Designing a minibinder against a fibulin C-terminal Ig-like domain

The binder covers a stretch of beta sheet on a fibulin C-terminal Ig-like domain-containing protein from Rhabditomorpha, where aromatic and aliphatic side chains lie among charged ones. Every complex described here is a computer model, and every binding outcome is a prediction drawn from such models.

Target sequence: MFSNIQDGYSCIKVCNNEDARCLGNHTKEILYQFRALPSTSFVKYPIEVSRIRTHMDTPFSVDYSLDTIGMRYFIVEQDRNIGIVKLAKPLAGPTTQRIRVNIHTKSRTGVILAYNVAIIEVHVSRYYF

Starting binder, 68 residues: GIEIDLEPANDDNILEVLVRVVPDDDGDEPRVEIEIKAAPDFPDAEELLDKFLRRAKEVIPEAKKEFN

Predicted complex (target, then binder):
Amino acid sequence: MFSNIQDGYSCIKVCNNEDARCLGNHTKEILYQFRALPSTSFVKYPIEVSRIRTHMDTPFSVDYSLDTIGMRYFIVEQDRNIGIVKLAKPLAGPTTQRIRVNIHTKSRTGVILAYNVAIIEVHVSRYYF
Amino acid sequence: GIEIDLEPANDDNILEVLVRVVPDDDGDEPRVEIEIKAAPDFPDAEELLDKFLRRAKEVIPEAKKEFN
């Protein structure tokens, strides 16, 4: 049930599960990670770059996805509520890569609760180490 | 609420700046939290950290647009 609760002079607004723009307007945090990596000439197994954890006090599910640019060198694998961004192809620096991770959080009944973004800017060093 | 955290890789030689931008209830300036992790032997660490901190400053206006 949606209620108009005014707690001292504020209103609480709840978005329905199909209104992605409404959910986007209620994004609570934006995370920017600036990360340095060595050059990599060979990728036998994808190399973990970052872990993104989503948590709520109530039952939920979450979906992680990369934009098209991020998928050029990276993948995201998901372990329940954790998205694991990995380098999947060789990448030699110096270069800077910007990875946008889209995070859609849903209730157990499928109601879309939030759309959040994590931006990972990876500076790839010219050095191999 | 919904909490989203970024964690560094466990066994990598790490150089990282994390910027968390949270909208202010009063609609003034957003709250900004910055965390820095640096392995002491990371090549060019001082130069890279300076670059990351400049980038951190530049993304605050971008984050404000995402709140709208």

The binder's first strand pairs through its backbone with target R51, R53 and H55, and its second strand pairs with target I30, Y32 and F34. Its helix lies across target Y32 and F34, reaching toward R98, R100, E121 and H123. All swaps are in the binder. Each mutant is compared with the parent sequence, meaning the best design up to that point.

1. R55Y underperforms in silico. Binder R55 rests on target F34 and forms a salt bridge with E121, despite the like charge of target R98 nearby. Tyrosine keeps the F34 contact but cannot pair charges, and binder E62 also loses its bridge to target R98. The charge pairing probably outweighs the repulsion, and arginine stays.

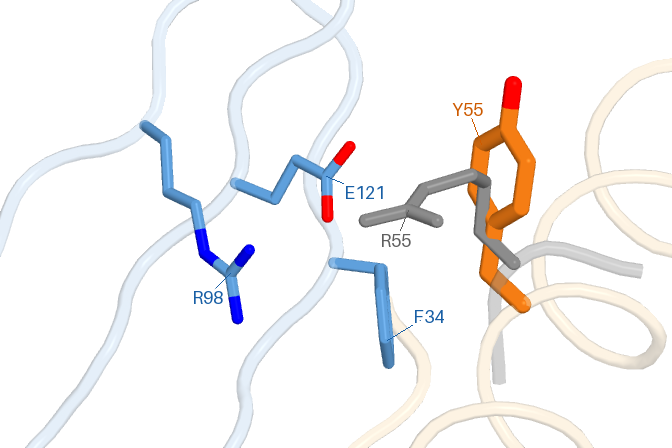
R55Y near target F34, R98 and E121, with the old side chain gray, the new one orange and target residues blue. Throughout, dashed lines are the polar contacts of just the one model drawn; only those that persist from model to model count as bonds in the text.

2. With K51H, predicted affinity rises. The helix lysine donates a hydrogen bond to target H123, whereas histidine only grazes it, so direct contacts do not explain the gain. Elsewhere, binder D44 picks up a hydrogen bond to target S125 and a contact with Y127, which may reflect better seating of that loop. This mutant becomes the parent sequence.

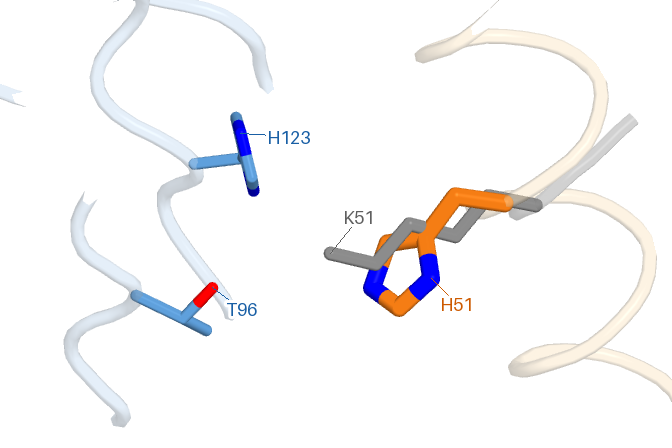
K51H beside target T96 and H123.

3. L15F with E16M is predicted to be deleterious. Phenylalanine keeps leucine's backbone bond and contact with target A36. Methionine, in the second strand, still lies against target Q33 and R35 but gives up glutamate's hydrogen bond to Q33, and binder E7 loses several contacts. The missing polar group is a plausible cause, though the swaps are not separated. Both are dropped.

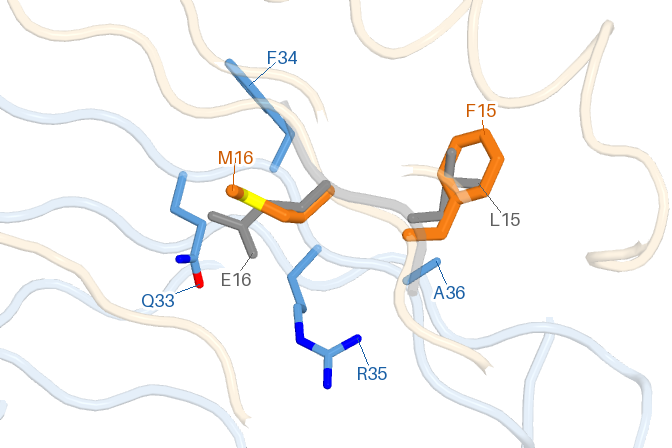
L15F and E16M along target Q33, F34, R35 and A36.

4. D5E is predicted to be neutral. The first strand's backbone bond to target R53 persists, and the longer glutamate now reaches that arginine's side chain to form a salt bridge. An exposed ion pair competes with water, which may be why it adds nothing evident. The parent sequence is unchanged.

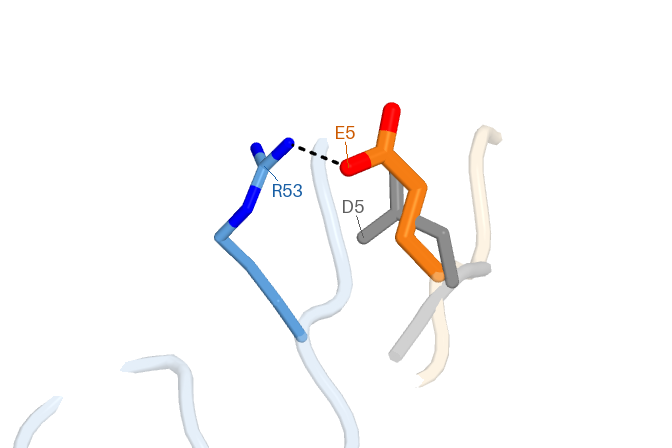
D5E next to target R53.

5. Predicted affinity falls when E7Q, A63S and E66K are combined. Q7 keeps its backbone bond to target R51 but leaves I82. In the helix, S63 has little of alanine's contact with target Y32, while K66 settles against I30. The binder repositions, and its V21 loses the backbone bond to target I30. Removing acids near target arginines may contribute, but no single swap can be blamed, and none is kept.

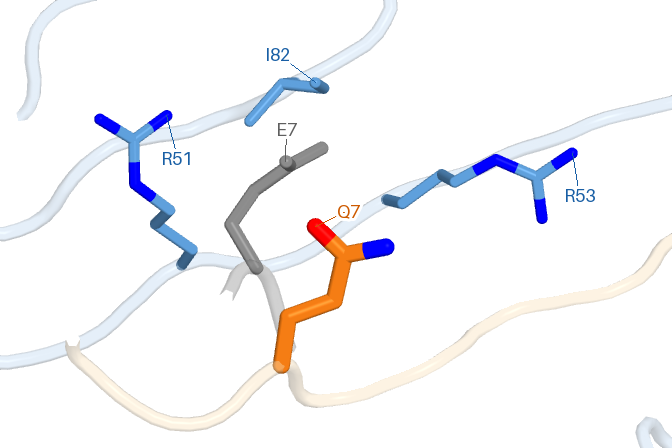
E7Q near target R51, R53 and I82, with the old binder overlaid on the new pose.

6. The pair L15Y and V17Y is predicted to be severely damaging. Y15 loses the backbone bond to target A36 and only brushes that strand, while Y17 retains valine's pairing and contact with target F34. Two large rings may crowd this end of the second strand, and the mutant is discarded.

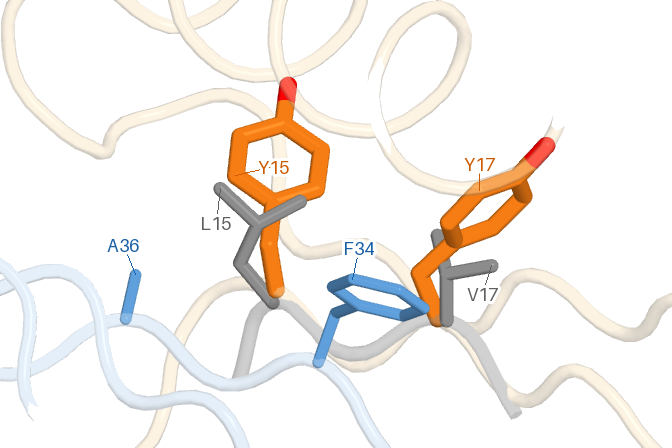
L15Y and V17Y near target F34 and A36.

7. F42I together with V59F underperforms by a wide margin in silico. Loop residue 42 still touches target F129. In the helix, V59 contacts both target Y32 and F34, but phenylalanine reaches only Y32, and binder D44 loses its hold on target S125 and Y127. The ring may be too large for the valine's site, though F42I could share the blame. Neither swap is retained.

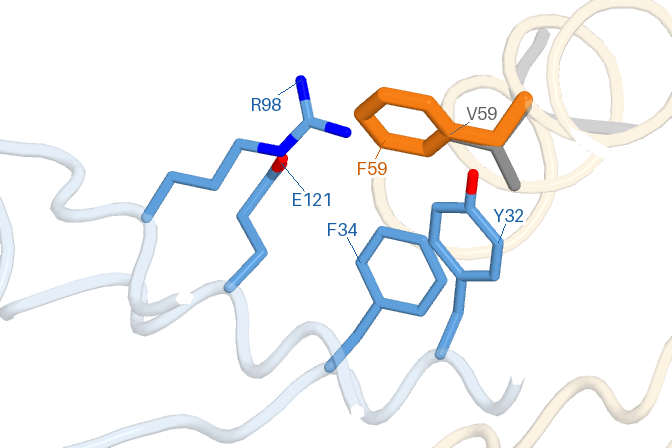
V59F among target Y32, F34, R98 and E121.

8. The triple swap I2D, I4V and D5E is computed to be favorable. D2 keeps isoleucine's contact with target M56, gives up T105 and A114, and hydrogen-bonds to the backbone of D57 despite their like charges. Binder G1 also bonds to target D57. The smaller V4 trades target I103 for L31 and T54 while keeping N116, and E5 preserves the strand pairing. Since D5E alone is neutral in mutant 4, the gain probably comes from how the N-terminus sits. All three swaps enter the parent sequence.

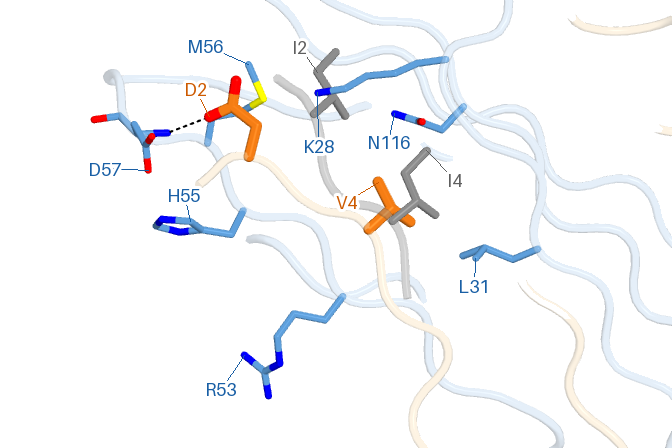
I2D and I4V near target L31, H55, M56, D57 and N116.

9. L6I with L15P outperforms the parent sequence in silico. I6 keeps leucine's contacts with target L31 and Q33 and exchanges I52 for Y32 and A118. Its beta-branched side chain is also well suited to a strand. P15, which has no amide hydrogen, loses the backbone bond and close contact with target A36, so that bond appears dispensable. The gain could come from isoleucine's fit, a stiffer loop or both, and both swaps are carried forward.

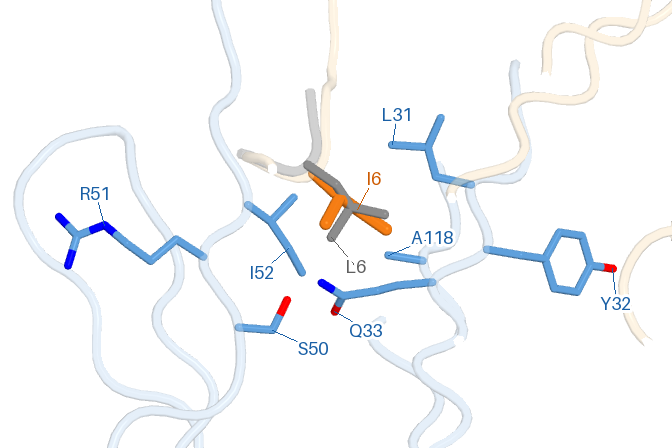
L6I among target L31, Y32, Q33, I52 and A118.

10. Predicted affinity falls sharply with V21L, A56I and E62R. L21 keeps valine's backbone bond to target I30 and its contact with Y32. In the helix, I56 presses on target F34, which alanine only skims, while binder V59 loses that ring. R62 gives up glutamate's hydrogen bond to target Y32 and salt bridge to R98. Crowding and charge reversal are both plausible causes, and the set is rejected.

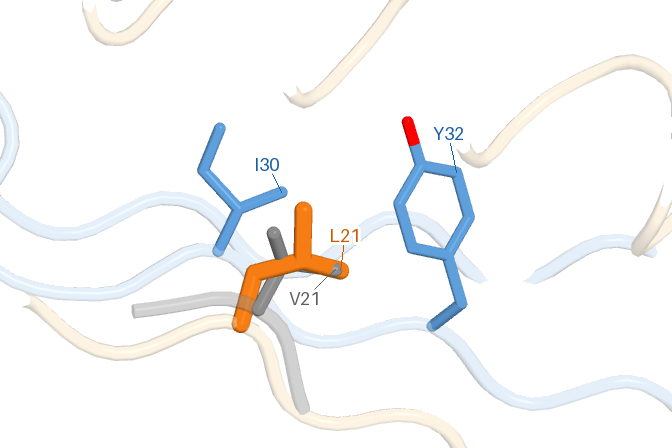
V21L beside target I30 and Y32.

11. V59Y is computed to be strongly unfavorable. Tyrosine keeps valine's contacts with target Y32 and F34, adds R98 and hydrogen-bonds to E121. However, the whole binder moves, and its E3 loses the backbone bond to target H55. Local gains seem to come at the cost of strand pairing. As in mutant 7, the likely lesson is that position 59 has little room for a ring, so valine remains.

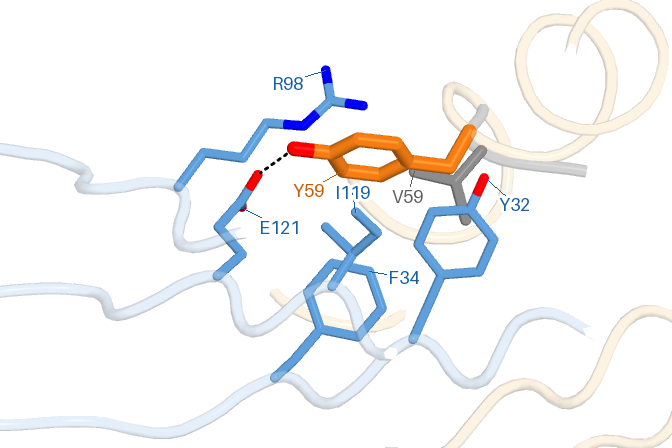
V59Y among target Y32, F34, R98 and E121.

12. G1L paired with E62D is predicted to be damaging. The hydrogen bonds from binder residues 1 and 2 to target D57 disappear. D62 keeps glutamate's charge but, being shorter by a methylene, apparently cannot reach target Y32 or R98. Either loss could matter, and the parent sequence stands.

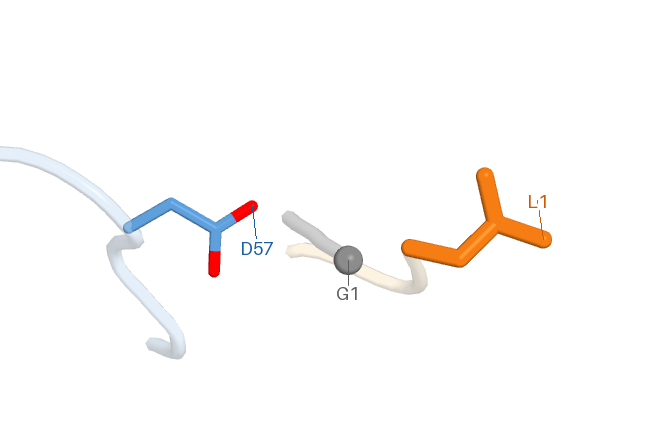
G1L near target D57.

13. The combination of V19L, F52K and A63Q is predicted to be highly deleterious. L19 stays paired with target Y32 but loses valine's contact with F34. K52 still meets target F34 and R35, but leaves H123 and brings a positive charge where a ring lay beside an arginine. Q63 loses alanine's contact with target Y32. Together these swaps probably loosen the hydrophobic cover over the target's aromatic residues, and none is adopted.

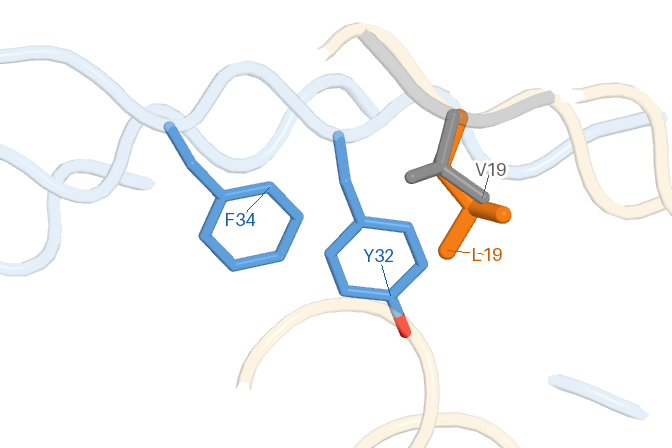
V19L beside target Y32 and F34.

14. With A63K, predicted affinity falls. Alanine's methyl group sits against target Y32, whereas lysine finds no lasting partner, and binder E62 loses its salt bridge to target R98. This swap on its own suggests that the helix approaches too closely here for a long side chain. Alanine is kept.

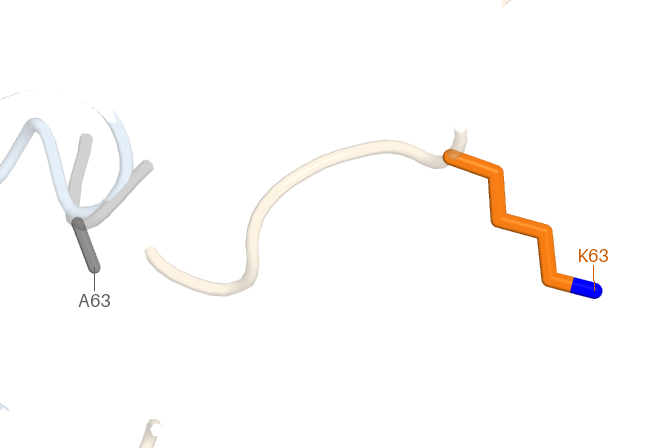
A63K, with the old binder overlaid on the new pose and no target residue near enough to draw.

15. V21L, A56W and E62I together underperform heavily in silico. L21 keeps its backbone bond, but its side chain moves from target Y32 to I30. W56 spreads over target Y32 and F34, while I62 cannot make glutamate's polar bonds, and binder F52 loses target H123. The same positions change in mutant 10, so their individual costs remain unresolved. These swaps are dropped too.

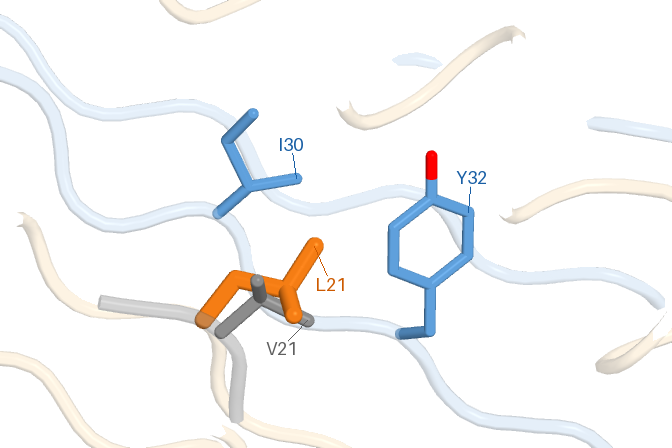
V21L next to target I30 and Y32.

16. A63M is predicted to be very damaging. Methionine touches target I30 as well as Y32, but the binder is displaced, breaking the bonds from its D2 to target D57 and from its E3 to target H55. Since both a charged and a hydrophobic replacement fare worse, size is the likely constraint at position 63. Alanine again stays.

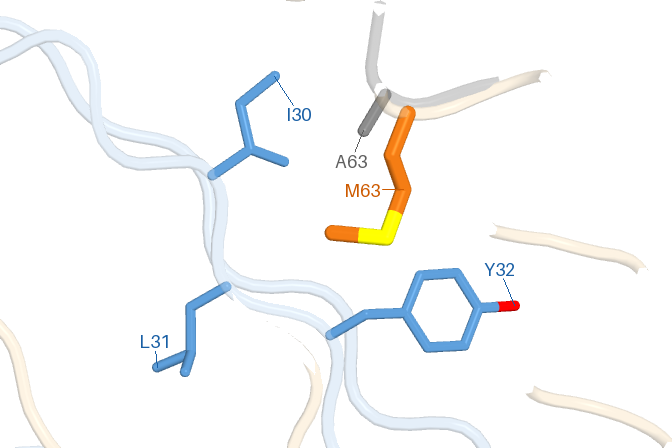
A63M near target I30, L31 and Y32.

17. E3V with L18F is predicted to be tolerated, with no clear gain. V3 keeps the backbone bond to target H55, and F18 rests against target Q33 as leucine does. These strand positions seem permissive about their side chains. The parent sequence is retained.

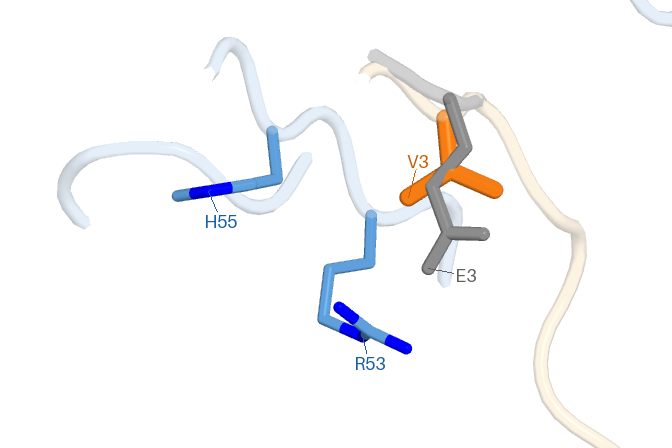
E3V beside target R53 and H55.

18. Predicted affinity holds about level with D2L and A9Q. L2 replaces aspartate's bond to target D57 with contacts to K28 and T105, keeping M56, and binder G1 also lets go of target D57. In the loop, Q9 reaches target R35, which alanine hardly meets. Nonpolar contact may compensate for the lost hydrogen bonds, but neither swap is carried forward.

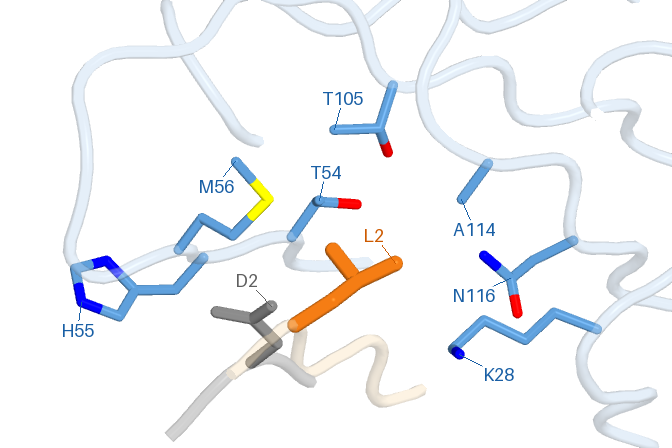
D2L near target K28, M56 and T105.

19. E3H is predicted to be neutral. Histidine keeps the backbone bond to target H55 and adds a side-chain contact with it. As with V3, the backbone appears to do the work at this position, and the parent sequence remains as it is.

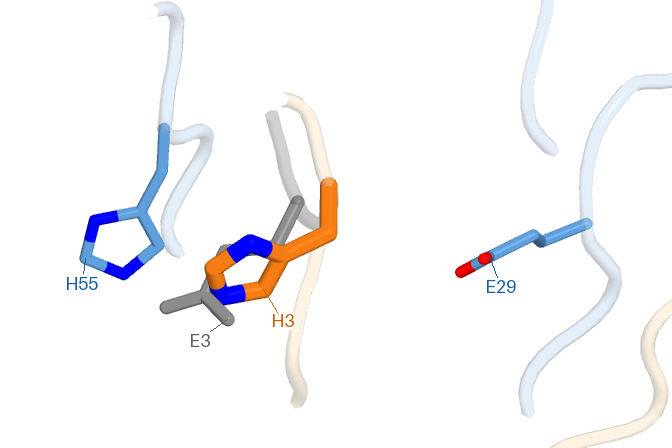
E3H near target E29 and H55.

The best design overall is mutant 9, which carries I2D, I4V, D5E, L6I, L15P and K51H. Its interface is modeled with confidence, and its predicted binding is far better than that of the starting binder.

Final binder: GDEVEIEPANDDNIPEVLVRVVPDDDGDEPRVEIEIKAAPDFPDAEELLDHFLRRAKEVIPEAKKEFN

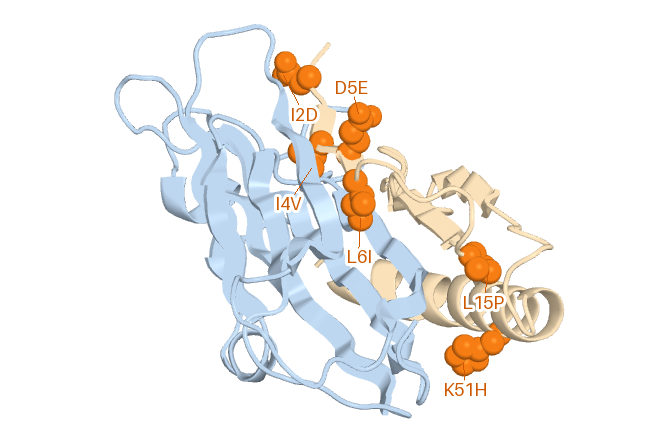
The final complex, with the target pale blue, the binder pale orange and side chains that differ from the start shown as orange spheres.

The predictions favor a binder that preserves both runs of strand pairing, with binder residues 3, 5 and 7 along target H55, R53 and R51, and residues 17, 19 and 21 along target F34, Y32 and I30. Compact branched side chains suit binder positions 4 and 6 near target L31, and the best design keeps valines at 17, 19 and 21. Proline is accepted at 15, and positions 2, 3, 5 and 18 allow some variety.

On the helix, the clearest preferences come from single swaps: histidine over lysine at 51, arginine over tyrosine at 55 opposite target E121, valine at 59 and alanine at 63. Combined swaps give weaker support for keeping binder F52 against target F34, a small residue at 56, and glutamate at 62 to reach target Y32 and R98. Above all, the models argue against adding bulk where the helix crosses target Y32 and F34, because extra contacts there can displace the binder and undo its strand pairing.